Interviewer: The target is a SnoaL-like domain-containing protein from Pseudomonadota, and the binder is a small helical protein of 63 residues.
Target sequence: MPANGDVAELLQLSEESNAALLRGDADRYFALAPLADDFTLMSPFGGKPSRAKQVAEARQSLRQFFKDGTLSVELVQAYSAKDLVVLALIEWVRCAVGGLPAQDWQLRVTLVYRREHFAWRLAHRHADALGPGITLEHAAAIARGEYA
Starting binder sequence: HKELTPEEELAQLREEFEVYKDQLKEHGVDVELLRAIVNDATPNEANILSSFFEAILRYLGII

Here is the predicted structure of the unmutated complex.
């Protein structure tokens, strides 16, 4: 597809930047994935969305939070326009996170990149667990806050 | 609902770490790493760190 040069570039960029983060190299992560001013993060652990300032100020914590990680990326679908690319991915992660021992973390991920002044910025990341699924009863309990 | 200020949220995070640190250690968590992260955090980091810390506790079944 002729328009997929940006997709290929951004897929490689997402893979390289997130692999760096999982090794604890937050400086390289932000160099390869500079955040848009209106960036939002929806974390796989729930909670309130985080914004660009909160994530940028967490640089030192992020250096320590992720250790010895590896990443491979499976592209599910890309959606592109002139200055906007959306990647739907599966991230296959192994990483020691937050002081936990290394383990596998499989994630469903959506990334939004926007081109600003000839450079791509990450505008949005949404991730949740690629799990075996939950029952409707369990989902309803979560919605009521009973298993949170 | 009254929302905590970032400073109050950071203080709550630090308190929660002290409450659960021994249980975290029993589960093989590197608690000195978490202590350094929590002690060095600024208030603006409290939102992200609180979410991650509570996720660790739930993952381990502590809460």
């Amino acid at each position: 597809m002729p328009a997929n040069g940006d997709v290929a570039e951004l897929l490689q960029l997402s893979e390289e930047s997130n692999a760096a983060l999982l090794r604890g190299d937050a400086d390289r992560y932000f160099a390869l994935a500079p955040l848009a001013d209106d960036f939002t993060l929806m974390s796989p652990f729930g909670g309130k969305p985080s914004r660009a300032k909160q994530v940028a100020e967490a640089r030192q914590s992020l250096r320590q939070f992720f250790k010895d990680g590896t990443l491979s990326v499976e592209l599910v679908q890309a959606y592109s326009a002139k200055d906007l690319v959306v990647l739907a991915l599966i991230e296959w992660v192994r990483c020691a996170v937050g002081g936990l021992p290394a383990q596998d973390w499989q994630l469903r991920v959506t990334l939004v990149y926007r081109r600003e002044h000839f450079a791509w910025r990450l505008a949005h990341r949404h991730a949740d667990a690629l799990g075996p699924g939950i029952t409707l009863e369990h989902a309803a309990a979560i919605a009521r806050g009973e298993y949170a | 609902h009254k929302e905590l200020t970032p400073e109050e949220e950071l203080a709550q995070l630090r308190e929660e770490f002290e409450v659960y640190k021994d249980q975290l250690k029993e589960h093989g968590v590197d608690v000195e790493l978490l202590r350094a992260i929590v002690n060095d955090a600024t208030p603006n980091e409290a939102n992200i760190l609180s979410s991650f810390f509570e996720a660790i506790l739930r993952y381990l079944g502590i809460i």
Every structure and every outcome discussed here is the output of a prediction model, not a laboratory measurement. The first candidate carries I48L/F52G, both on the binder's third helix. I48 rests on target S50, Q54 and V55, and F52 on target F45 and F65. What happens?

Designer: Predicted binding is improved, so this candidate becomes the incumbent. That isn't obvious from the contacts: L48 has only light contact with target L41, S50 and A58, and G52 gives up most of the ring's contact with F45 and F65. Perhaps the aromatic side chain is too bulky there, but the two substitutions come together and neither can be credited alone.

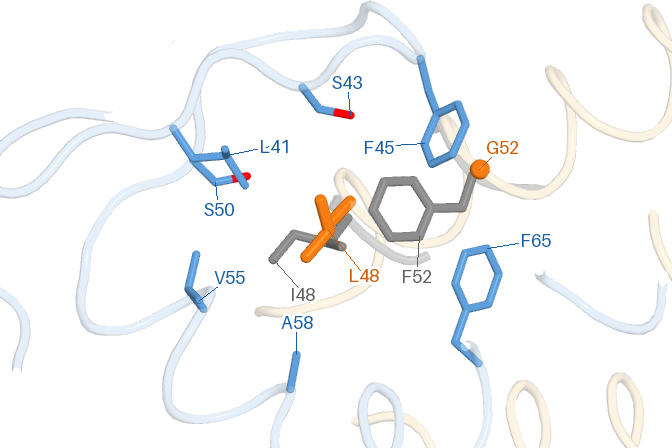
I48L and F52G on the binder, with the old side chains in gray, the new ones in orange and target residues including F45, S50, V55 and F65 in blue. Dashes in these pictures mark polar contacts in a single prediction; the text goes by what most predictions agree on, which may be fewer bonds.

Interviewer: Next is N47E/S51Q, on the same helix. N47 hydrogen-bonds to the backbone of target K48, and S51 to the backbone of target G46 while touching F45. Do longer side chains help?

Designer: This candidate comes out behind in the prediction, and the incumbent stays. E47 keeps only light contact with target K48 and Q54. Q51 now reaches the backbone of K48 and lies against G46 and G47, but the bond to G46 is gone. The likely cost is that the pair exchanges two polar anchors for one.

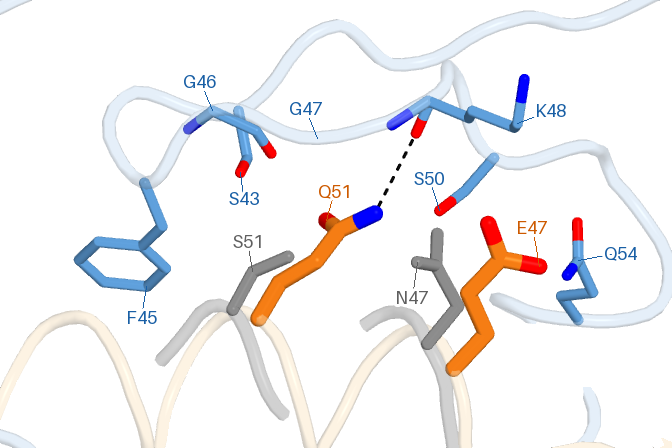
N47E and S51Q beside target G46, G47, K48 and Q54.

Interviewer: The next candidate has G28Y/E45Q. G28 is in the loop before helix 2, lightly touching target G99 and P101. E45, on helix 3, lies against target A58 and hydrogen-bonds to S61.

Designer: Computed binding goes down by a large margin, and the incumbent is kept. The model finds no placement it trusts, so there are no new contacts to read. Q45 is close in size to glutamate but lacks its charge, while Y28 puts a large ring where there was no side chain. Either might be responsible.

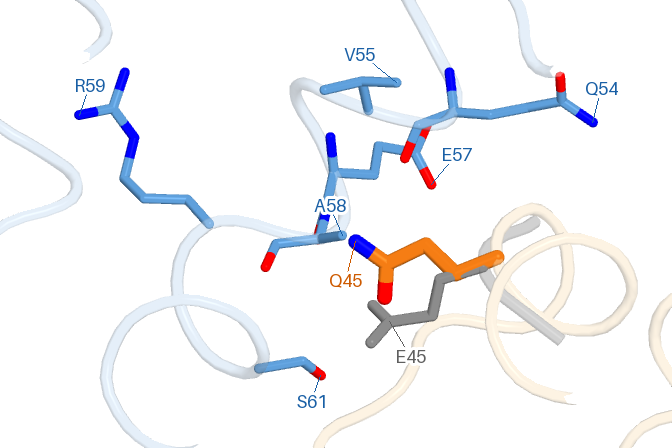
E45Q, laid onto the earlier design's pose, near target E57, A58 and S61.

Interviewer: Now three substitutions on helix 3: N44A/L48Y/I56Y. N44 hydrogen-bonds to target E57, L48 has its light contacts, and I56 sits on target G98 and L100.

Designer: It scores far below the incumbent, which remains in place. Again the predicted pose is unreliable. Alanine cannot make the side-chain hydrogen bond to E57, and the two tyrosines add bulk at positions held by medium-sized aliphatic residues. Those are plausible reasons, not separable ones.

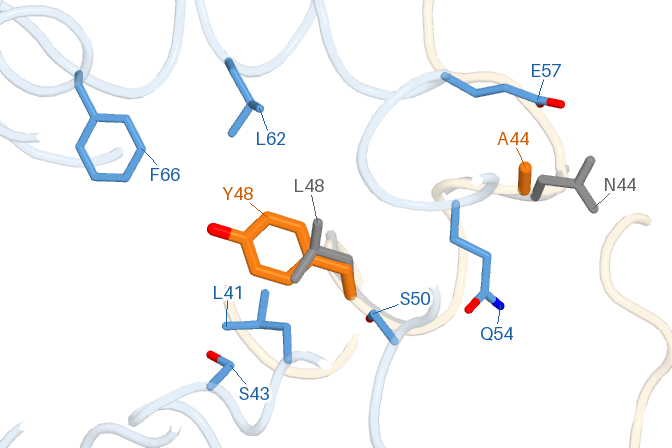
N44A and L48Y, laid onto the earlier design's pose, near target S50, Q54 and E57.

Interviewer: What about A36L/I37V/R58Q? On helix 2, A36 grazes target Q64 and I37 covers Q64 and F65. On helix 3, R58 hydrogen-bonds to the backbone of target A148.

Designer: Predicted binding is sharply reduced, and the incumbent stands. With no dependable pose, the contacts can't say which change matters. V37 is smaller than isoleucine and might fill less space against F65, while Q58 loses arginine's charge and some of its length.

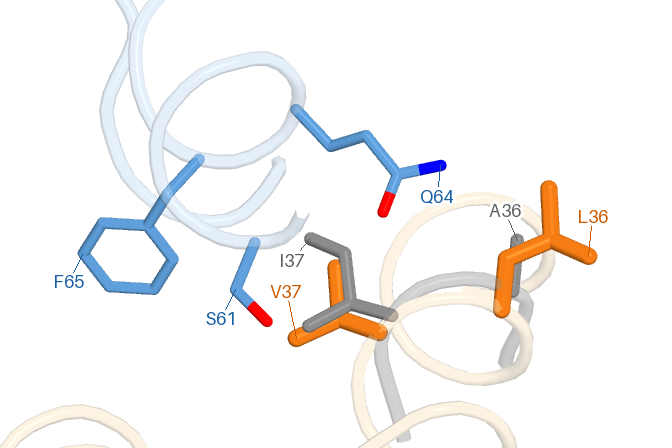
A36L and I37V near target S61, Q64 and F65.

Interviewer: The next candidate pairs S51L with I56V, so one polar side chain becomes greasy and one aliphatic side chain gets smaller.

Designer: It scores below the incumbent, which is retained. V56 still covers target G98 and L100, but L51 has only loose contact around F45 to K48 and no hydrogen bond to G46. New contacts appear elsewhere, including binder Y59 against target W105, yet they don't make up the difference. Leucine's inability to replace the polar contact is a reasonable inference.

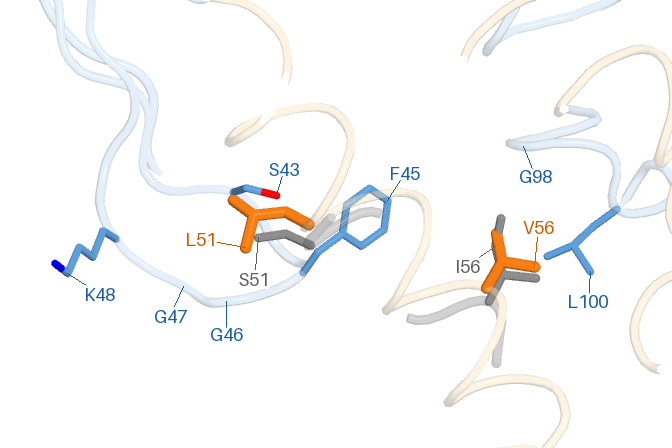
S51L and I56V near target F45, G46, K48, G98 and L100.

Interviewer: I37L/R58K looks conservative: one aliphatic residue for another, and one positive charge for another.

Designer: Even so, the candidate lands far behind in the prediction, and the incumbent doesn't change. L37 keeps target Q64 and F65 and adds S61. K58, however, has no lasting contact with the target, so arginine's link to A148 disappears. That loss may contribute, but the contacts don't fully explain so large a drop.

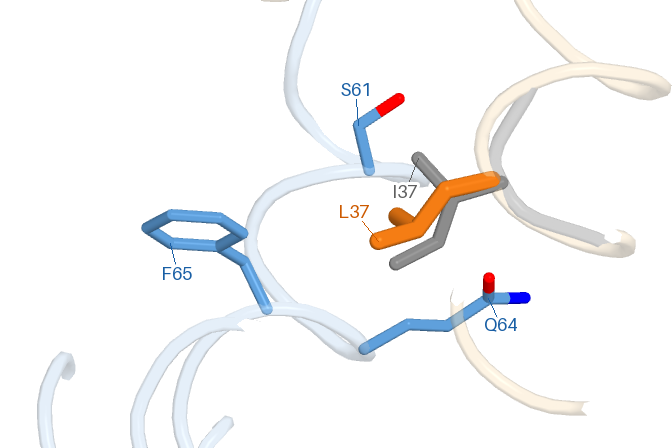
I37L near target S61, Q64 and F65.

Interviewer: Then L34F/I56E. L34, on helix 2, lies against target G98, close to where I56 meets G98 and L100.

Designer: Computed binding falls steeply, so the incumbent carries on. The model no longer commits to a pose. A negative charge at 56 is poorly suited to a spot beside target L100, which is probably part of the problem, though the larger F34 could also disturb the fit.

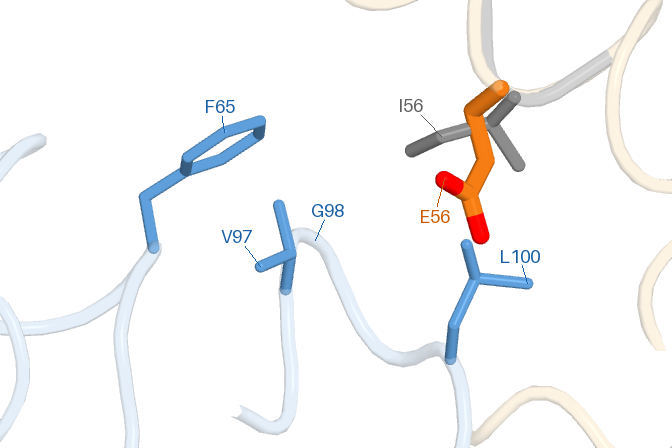
I56E, laid onto the earlier design's pose, near target F65, G98 and L100.

Interviewer: Next, D30S/L33T/I56S. D30 is in the loop, where its backbone pairs with that of target G99. L33, on helix 2, rests on target Q64.

Designer: Predicted binding is much weaker, and the incumbent holds. No credible pose emerges. T33 and S56 are both smaller and more polar than the residues they replace, so lost hydrophobic contact is a fair guess. D30S can't be judged separately.

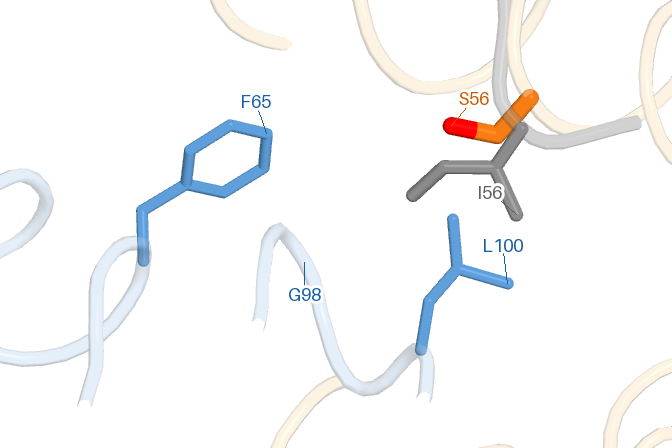
I56S, laid onto the earlier design's pose, near target F65, G98 and L100.

Interviewer: And L33F/L34E/E45R, which puts a ring and a charge on helix 2 and reverses a charge on helix 3?

Designer: It falls well short of the incumbent in the prediction and is not carried forward. The pose is too uncertain to interpret. E34 brings charge to a position that offers leucine's greasy surface to target G98, and R45 reverses the charge of the residue that bonds to S61. Both look unfavorable, but F33 is also in the mix.

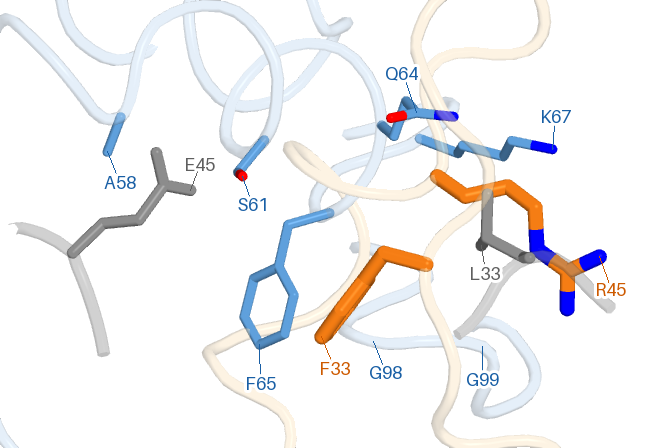
L33F and E45R, laid onto the earlier design's pose, near target A58, S61, Q64 and K67.

Interviewer: The next set is E9M/D30E/L34I. E9, on helix 1, forms a salt bridge with target K48.

Designer: Predicted binding is again reduced by a wide margin, and the incumbent remains. M9 has no charge, so the salt bridge with K48 goes. E30 gains one with target K67 and keeps the backbone bond to G99, while I34 only skims G98. One salt bridge replaces another, so the charge count alone doesn't account for the size of the loss.

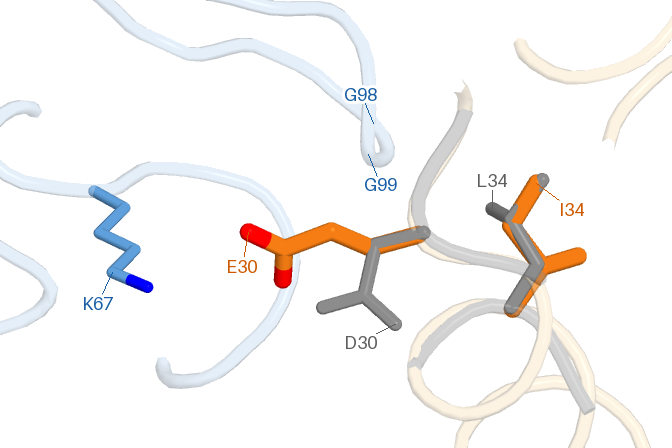
D30E and L34I near target K67, G98 and G99.

Interviewer: L33K/S51G/G52F brings the phenylalanine back at 52, alongside a charge at 33 and a glycine at 51.

Designer: The candidate scores far below the incumbent, which keeps its G52. F52 does regain target F45 and F65, so restoring that contact isn't enough here. G51 has no side chain to bond to the G46 backbone, and K33 touches target Q64, K67 and G99 only lightly. Lysine near K67 also places like charges close together, a possible further cost.

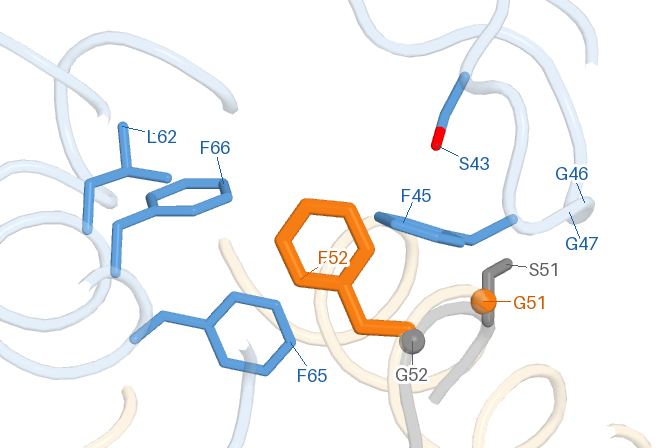
S51G and G52F near target F45, G46, G47 and F65.

Interviewer: Positions 33 and 51 change again in L33I/S51N. What does the model make of isoleucine and asparagine there?

Designer: This one comes out ahead in the prediction and becomes the new incumbent. N51 hydrogen-bonds to the backbone of both target G46 and K48, where serine reaches only G46. I33 has light contact with Q64 and G99. Binder L48 and I56 also gain contact with target V55 and F65, while R58 no longer rests against A148. The extra polar anchor is the likeliest help, though L33I isn't isolated.

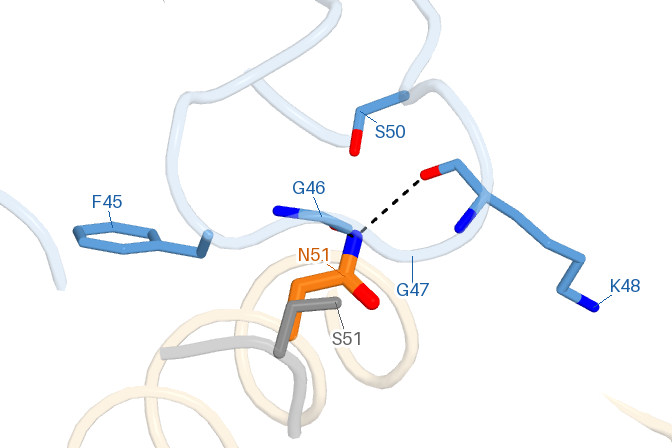
S51N near target F45, G46, G47, K48 and S50.

Interviewer: With I33 and N51 in place, the next candidate adds A36N/D40N/N44T. D40, on helix 2, has no lasting contact with the target.

Designer: Predicted binding is improved once more, so all three are carried forward. T44 keeps the hydrogen bond to target E57 and also lies against K53 and Q54. N36 still only grazes Q64, and N40 stays clear of the target. The visible gain is at 44, but the other two could contribute in ways the contacts don't show.

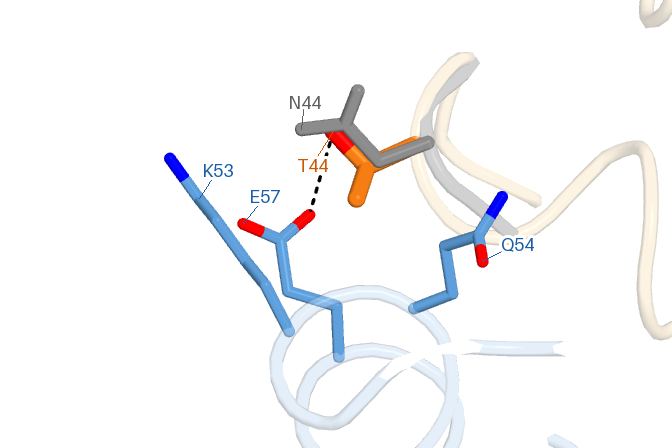
N44T near target K53, Q54 and E57.

Interviewer: Now E45L/L48H. E45 currently touches target E57 and A58 and bonds to S61, and L48 rests on V55.

Designer: Computed binding drops heavily, and the incumbent is unchanged. The model loses its confident placement. L45 can't hydrogen-bond to S61 through its side chain, and H48 is a more polar partner for V55. Both shifts run against the existing contacts, but their shares can't be divided.

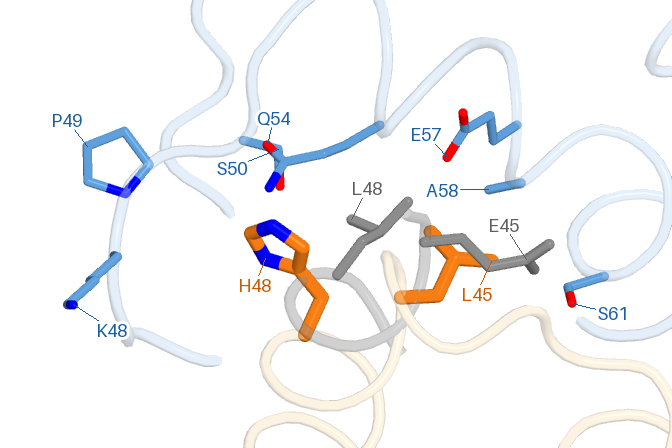
E45L and L48H near target Q54, E57, A58 and S61.

Interviewer: I56V/L60V trims two aliphatic side chains near the end of helix 3. L60 rests on target L100.

Designer: Predicted binding is essentially unchanged, and the incumbent is kept. V56 holds G98 and L100 but gives up F65, and V60 touches L100 more lightly. Both positions stay hydrophobic, which may be why the prediction tolerates the smaller residues.

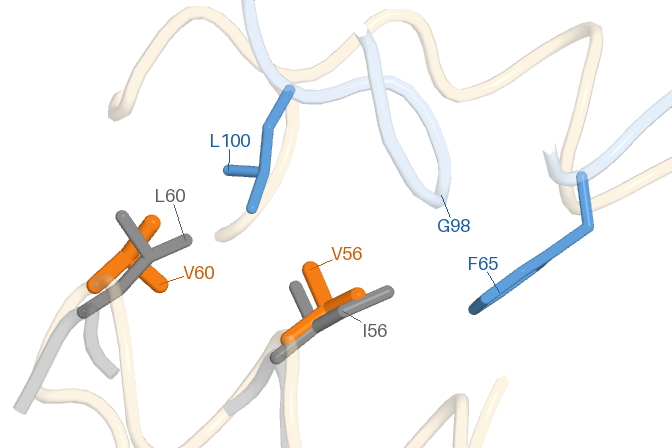
I56V and L60V near target F65, G98 and L100.

Interviewer: And T44D/Y59K? Y59 covers target L100 and Q103 and hydrogen-bonds to Q103.

Designer: The candidate scores below the incumbent, which stays. D44 forms a salt bridge with target K53 but sits close to the like charge of E57. K59 keeps L100 and the bond to Q103 and picks up W105, though it has no aromatic ring. Binder T42 also loses its hydrogen bond to E57. Repulsion at E57 is a sensible suspect, not a proven one.

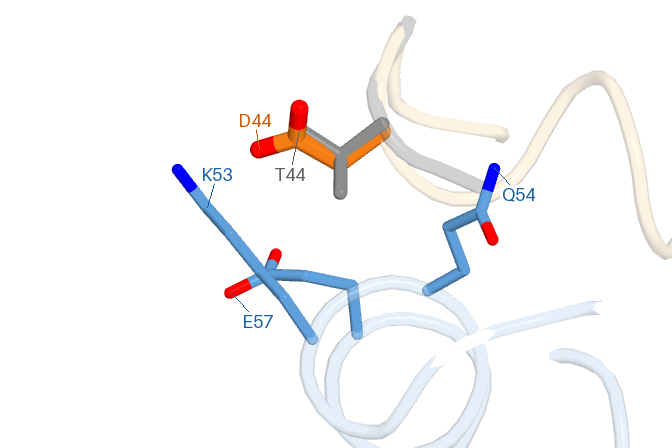
T44D near target K53, Q54 and E57.

Interviewer: Which design finishes as the overall best?

Designer: The one that added N36, N40 and T44 on top of L48, G52, I33 and N51. It is predicted to bind far better than the starting design.
Final binder sequence: HKELTPEEELAQLREEFEVYKDQLKEHGVDVEILRNIVNNATPTEANLLSNGFEAILRYLGII

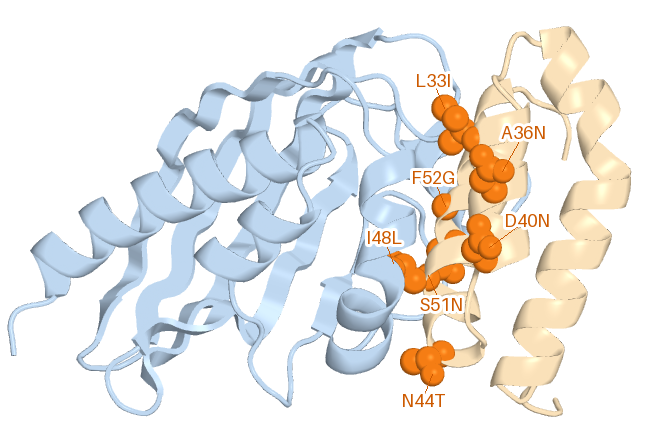
The whole final complex, with the target in pale blue, the binder in pale orange and the side chains that differ from the start as orange spheres.

Interviewer: So what does this target want from a binder?

Designer: The predictions favor a greasy patch flanked by precise polar contacts. I33, L34 and I37 on helix 2, with I56 and L60 on helix 3, cover target Q64, F65, G98 and L100. Medium-sized aliphatic residues suit these positions. Valine is tolerated at 56 and 60 together, while polar, charged or aromatic replacements at 33, 34 and 56 appear only in losing sets. Even I37L and L34I sit in candidates that fall far behind, so similar residues aren't automatically safe.

On the polar side, position 51 favors a short side chain that bonds to the target's G46 backbone, and asparagine, which also reaches K48, is in the best design. Glutamine, leucine and glycine there all occur in losing sets. N47 adds another bond to the K48 backbone. Position 44 favors a small, uncharged side chain that can bond to E57, with threonine in the best design. E45 is worth keeping, since glutamine, arginine and leucine all accompany large losses.

L48 serves better in the predictions than tyrosine or histidine, G52 belongs to the improved designs, and Y59 keeps a useful hold on L100 and Q103. What to avoid is extra bulk at 48 or 56, charge in the greasy patch, and a negative charge facing E57. Every candidate combines substitutions, so these are leanings to test one position at a time.